Reading a minibinder's interface with a DUF411 protein

The target is a DUF411 domain-containing protein from Methylococcus, possibly just one domain of it. Its binding site combines loops with short stretches of helix, offering exposed backbone, greasy methionines and several charges.

Target sequence: MRRTIFWGLALCVAYPLSAKEKPAPVEATVYRSPTCGCCKRWVEHIQASGFAVKDIVKDDMAAVKRELGVPENLASCHTAVIGGYRIEGHVPAADIRKLLDAKAPLLGLSVPGMPAGTPGMETGGRKDAYSVVGFGPGDSVQSVHDYAGD

The binder has 92 residues and three helices. Starting sequence: SWRRFKRRIRRLMRRLKKYNKKKLKKYIKKKRKKNKKNKNFKVLKSELQGMFMSDMMNLLERLDKKLRLTKRQKRYFMRKVKRTWRYLKRYV

Predicted starting complex, target first:
Amino acid sequence: MRRTIFWGLALCVAYPLSAKEKPAPVEATVYRSPTCGCCKRWVEHIQASGFAVKDIVKDDMAAVKRELGVPENLASCHTAVIGGYRIEGHVPAADIRKLLDAKAPLLGLSVPGMPAGTPGMETGGRKDAYSVVGFGPGDSVQSVHDYAGD
Amino acid sequence: SWRRFKRRIRRLMRRLKKYNKKKLKKYIKKKRKKNKKNKNFKVLKSELQGMFMSDMMNLLERLDKKLRLTKRQKRYFMRKVKRTWRYLKRYV
Repeated sequence: MRRTIFWGLALCVAYPLSAKEKPAPVEATVYRSPTCGCCKRWVEHIQASGFAVKDIVKDDMAAVKRELGVPENLASCHTAVIGGYRIEGHVPAADIRKLLDAKAPLLGLSVPGMPAGTPGMETGGRKDAYSVVGFGPGDSVQSVHDYAGD
Repeated sequence: SWRRFKRRIRRLMRRLKKYNKKKLKKYIKKKRKKNKKNKNFKVLKSELQGMFMSDMMNLLERLDKKLRLTKRQKRYFMRKVKRTWRYLKRYV
């Protein structure tokens, strides 16, 4: 009994504990204007998905988006940088994870505007249909994920 | 009653429409003073939508806490919020 438990424990200790070290959470730097409160609910959503959030208030969001290369026609209320990608607006965390896992050759993702039913815009009402849009160099734009409305 | 709820929400939205029209105009004027050179109206519109929608979602939460709104009542409220934004964005 003691010898069997000891050898079994040694194998378990060597095998699972070394392989299971937790990586540091991916940091999400979120830029928002002082008047934008709705992105707080989106921040909660990505925190629940395991991102570590740094929330930065900026008076001039147009300058932030310009410096980060966010296309004006894809603008939303807040702008984040996650894993080097620009994440514009209420992008679902699952789509951010797919972007990071794939190391997609994009500059970022956008959900333009504030469609009802996006993360942080769960109002209890009808959901809008919306797309998560990928954007990249040379003004490239593509739909990455289409969400049906109600 | 459902009809009385709808009537009260429509009255509330009329008052909020007037208030928020004044608030948005004042904010736009302030932003233009700080940033005369920057004519990025699409980004400003997104910022103002965020401001309005945040206020409306906070109001819905307060109403729900006080009145224990049904799903139907919340849907009606948010439908009126969306219509009100369609109106207000014409002034942005």

All structures and binding outcomes here are computed estimates; none has been measured. Each design is compared with the reference, the best design so far, which is initially the starting sequence. Changed positions always belong to the binder.

1. Q: This design changes Y to F at position 27, M to Q at position 53 and L to M at position 60. In helix 1, Y27 rests on target T35. In helix 2, M53 lies against target M114 and M121, and L60 grazes target T123. Do the changes favour binding or disfavour it? A: They strongly disfavour it, by prediction, and no reliable pose emerges. Putting a polar amide against methionines is a plausible cause, but this design cannot separate the three changes.

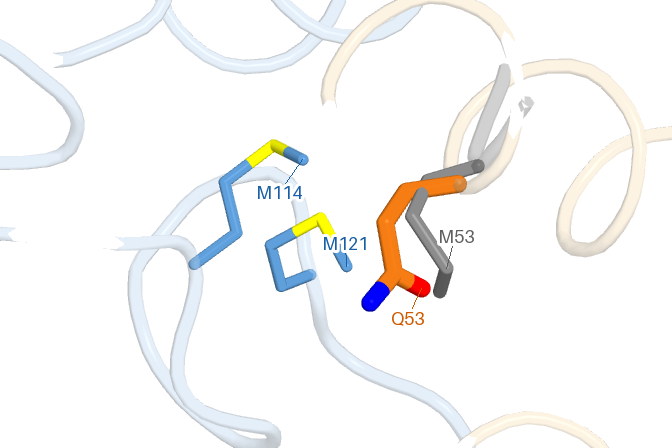
M to Q at position 53 beside target M114 and M121, with the old side chain gray, the new one orange and target residues blue. Only one of the repeated predictions is pictured each time, with dashes for its possible hydrogen bonds; only those that persist from model to model count as bonds in the text.

2. Q: With only M to Q at position 53, the residue touching target M114 and M121, does the binder hold the target less or more avidly? A: Far less avidly, the prediction says, again without a dependable pose. This change alone is enough to account for design 1. Glutamine is about as long as methionine, so the likely problem is its polarity in a greasy patch.

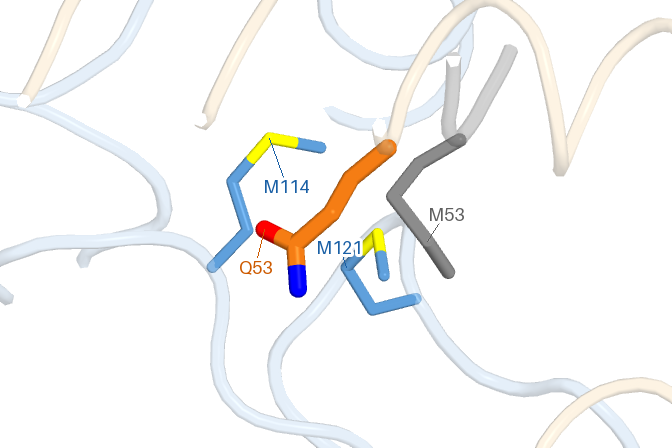
M to Q at position 53, with target M114 and M121.

3. Q: Would Y to S at position 27, replacing the ring that rests on target T35, improve on the reference? A: No, it is a large predicted setback, and the binder cannot be placed with confidence. Serine may be too small to cover T35 or to support helix 1.

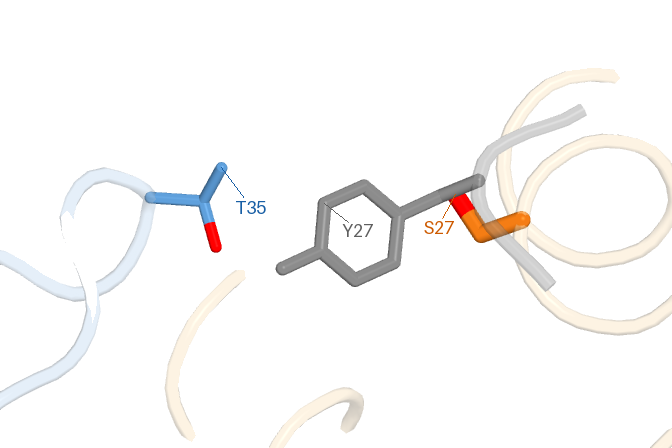
Y to S at position 27, with target T35.

4. Q: Next come M to R at position 51 and K to Y at position 71. M51 in helix 2 leans on target T35, while K71 in helix 3 just brushes target G124. Is binding weaker or stronger? A: Much weaker, the model suggests, with no trustworthy pose. Arginine's charge may be awkward to bury against T35, though the tyrosine could also contribute.

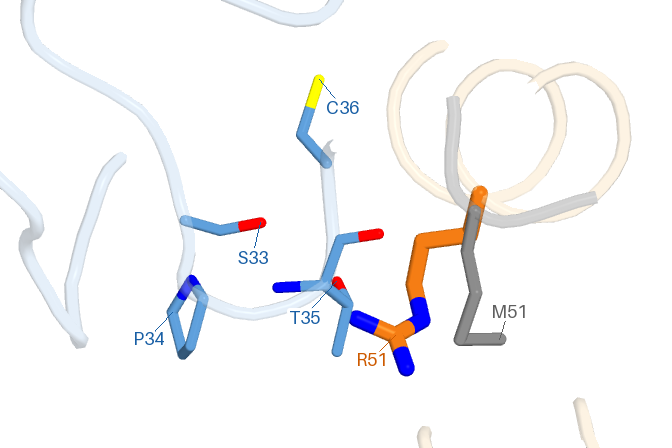
M to R at position 51, laid onto the earlier pose, with target S33, P34, T35 and C36.

5. Q: M78 in helix 3 sits against target T123. What is the effect of M to T at position 78? A: Positive, as computed, and this design becomes the reference. T78 keeps the packing and adds a hydrogen bond to T123. A short side chain with a hydroxyl seems to suit this polar loop.

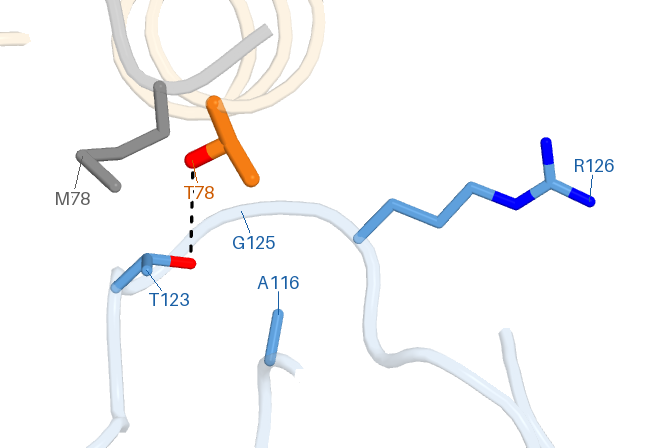
M to T at position 78, with target A116, T123, G125 and R126.

6. Q: With M to Y at position 53, again opposite target M114 and M121, is the design expected to keep, gain or lose binding? A: It is expected to lose a great deal. Y53 touches the same methionines, so the contacts do not explain the loss. Since glutamine also fares badly, the spot may need a side chain that is both flexible and nonpolar.

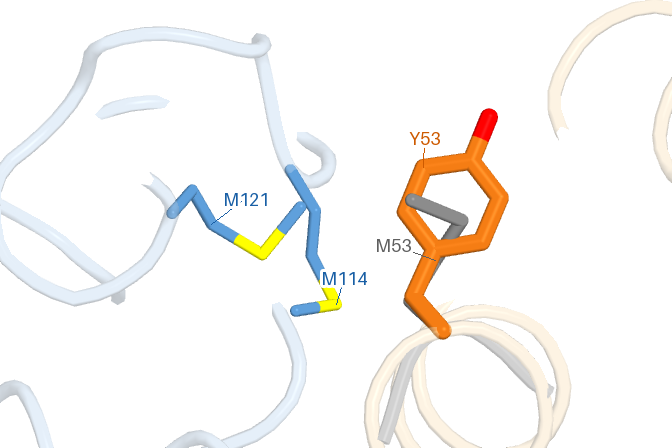
M to Y at position 53, with target M114 and M121.

7. Q: Take V to I at position 43 and Y to L at position 91. V43 in helix 2 nestles against target A62 and K65, while Y91 in helix 3 has no lasting target contact. Is binding favoured? A: Yes, in the prediction, and both changes enter the reference. I43 keeps the same partners and L91 stays clear of the target. Isoleucine's extra carbon may fill the space better, but neither change is tested alone.

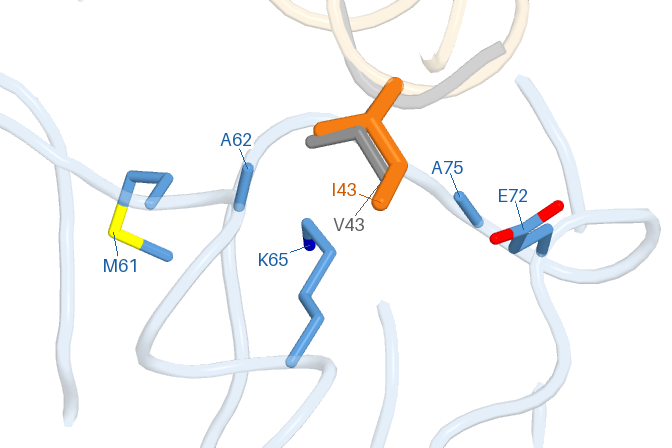
V to I at position 43, with target M61, A62, K65, E72 and A75.

8. Q: This design changes M to F at position 13, R to K at position 32 and S to A at position 46. The first two, in helix 1, make no regular target contact. S46 in helix 2 touches target S76 and hydrogen-bonds to its backbone. Does the design bind less or more avidly? A: More avidly, as modelled, and all three changes carry forward. A46 gives up the hydrogen bond but fits against target A75 and S76, and binder I43 now also reaches target E72. Alanine's small size and liking for helices may help, though the credit belongs to the set.

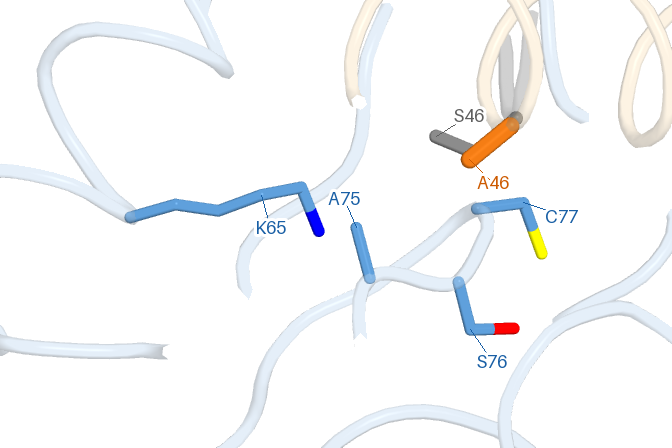
S to A at position 46, with target K65, A75, S76 and C77.

9. Q: In the reference, M57 of helix 2 lies on target M121 and T123. Would M to W at position 57 be an improvement? A: No, the predicted setback is large. W57 touches target R41 and T123 but loses M121. The broad, rigid ring probably cannot settle where methionine does.

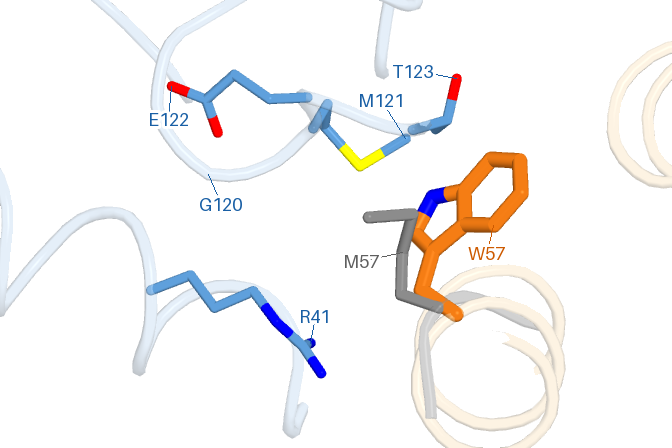
M to W at position 57, with target R41, G120, M121, E122 and T123.

10. Q: Now pair I to V at position 43 with M to F at position 57. I43 meets target A62, K65 and E72, and M57 meets target M121 and T123. Weaker or stronger? A: Weaker, by prediction. V43 no longer reaches E72, and F57, like tryptophan, trades M121 for R41. Either loss could matter.

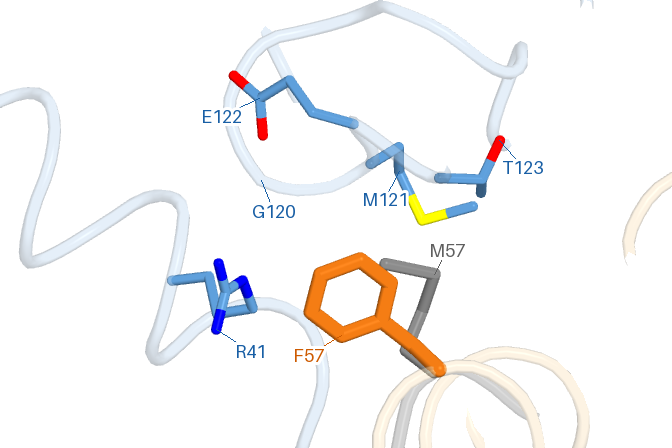
M to F at position 57, with target R41, G120, M121, E122 and T123.

11. Q: Consider N to H at position 40 and K to H at position 82. N40, in a loop, touches and hydrogen-bonds to target E72. K82 in helix 3 forms a salt bridge with target D128 and a hydrogen bond to the backbone of target R126. What is the effect? A: Strongly negative, as computed. H40 keeps the bond to E72 and touches target A62, but H82 only skims target A116 and T123. Binder T78 also loses its hydrogen bond to T123, and binder Q49 its contact with target G113. Position 82 is the likelier cause, since histidine is shorter than lysine and mostly uncharged.

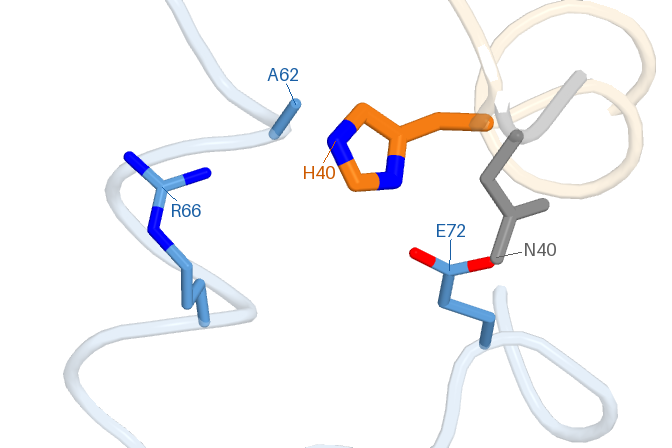
N to H at position 40, with target A62, R66 and E72.

12. Q: Here the changes are I to N at position 43 and E to K at position 61. I43 contacts target A62, K65 and E72, and E61 in helix 2 forms a salt bridge with target R41. Is binding kept, gained or lost? A: A heavy loss is expected, and no convincing pose appears. Asparagine makes a nonpolar packing position polar, while lysine would face R41 with a like charge. Either might be enough.

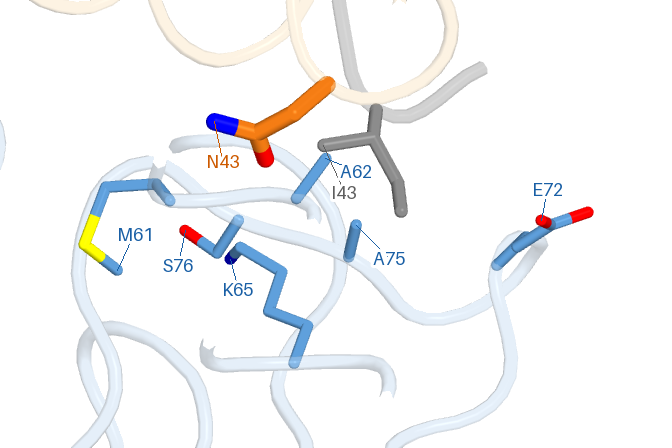
I to N at position 43, with target M61, A62, K65, E72, A75 and S76.

13. Q: A46 sits against target A75 and S76, and M57 against target M121 and T123. Do A to F at position 46 and M to K at position 57 favour binding? A: They strongly disfavour it in the model, leaving the pose uncertain. Phenylalanine may crowd a space that takes serine or alanine, and lysine would bring positive charge near target M121 and R41. Their effects cannot be separated.

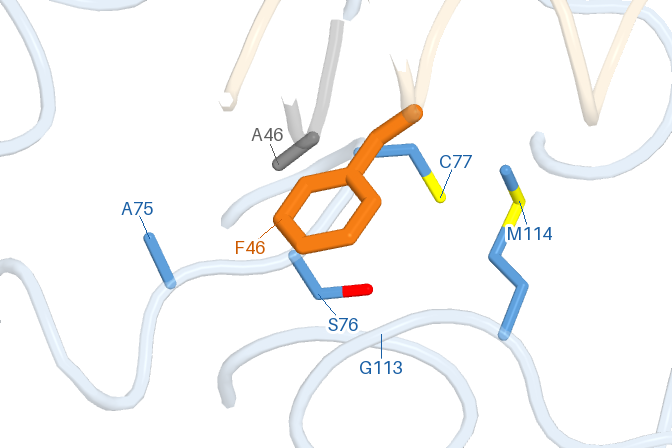
A to F at position 46, with target A75, S76, C77, G113 and M114.

14. Q: Try Y to Q at position 27, S to M at position 54 and K to L at position 74. By now Y27 has no consistent target contact. S54 in helix 2 hugs target G37 and C38, hydrogen-bonding to their backbone, and K74 in helix 3 touches target G124. Is binding less or more avid? A: Far less avid, by prediction, and the binder docks differently. M54 lands on target K65, E72 and A75, L74 lands on target T35, and Q27 stays out of contact. Methionine lacks serine's hydroxyl and probably cannot fit so near the target's backbone, though the other changes may contribute.

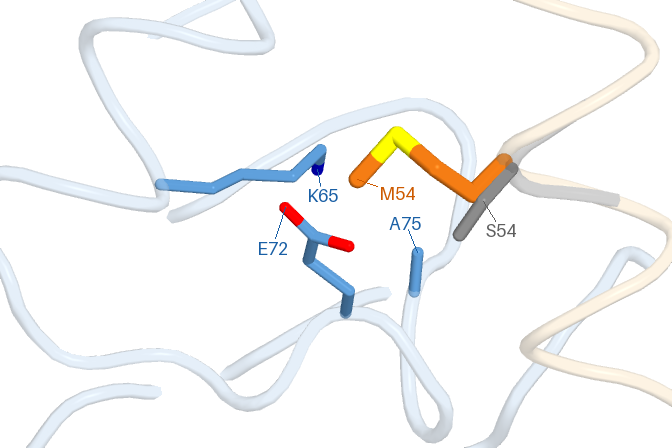
S to M at position 54, the old binder laid onto the new pose, with target K65, E72 and A75.

15. Q: E47 in helix 2 grazes target S33 and T35, and K71 grazes target G124. Would E to T at position 47 with K to L at position 71 improve on the reference? A: No, it is a large computed setback, with a different pose. T47 meets target N73, and L71 meets target P34 and T35. Such light original contacts do little to explain the result.

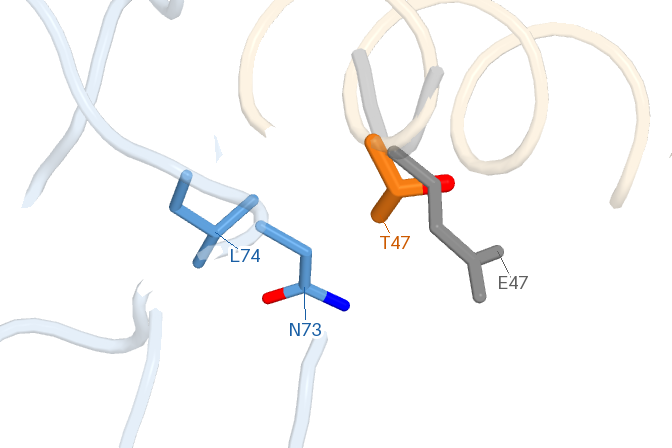
E to T at position 47, the old binder laid onto the new pose, with target N73 and L74.

The best design overall is design 8, predicted to bind far better than the start, with a confidently modelled interface. It carries F13, K32, I43, A46, T78 and L91.

Final sequence: SWRRFKRRIRRLFRRLKKYNKKKLKKYIKKKKKKNKKNKNFKILKAELQGMFMSDMMNLLERLDKKLRLTKRQKRYFTRKVKRTWRYLKRLV

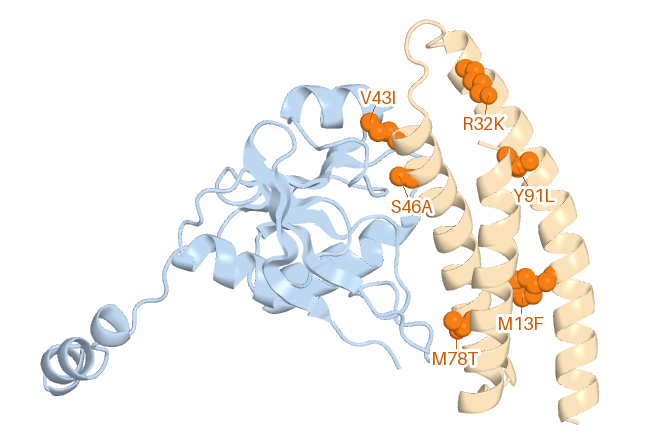
The final complex, with the target pale blue, the binder pale orange and side chains that differ from the start as orange spheres.

What does this target want? The predictions favour an interface centred on binder helix 2, with flexible, nonpolar methionines: M53 against target M114 and M121, M57 against target M121 and T123, and M51 against target T35. They favour isoleucine at position 43, beside target A62, K65 and E72, and small residues near the target's backbone, A46 by target A75 and S76 and S54 by target G37 and C38.

Around this core, the favoured design places polar partners: binder T78 with target T123, binder K82 with target D128, binder N58 and E61 with target R41, and binder N40 with target E72.

The clearest things to avoid, tested singly, are glutamine or tyrosine at position 53, tryptophan at 57 and, at least in the starting design, serine at 27. Combined changes also caution, less directly, against bulk at 46 or 54, charge at 51 or 57, polarity at 43, and breaking the salt bridges at 61 and 82.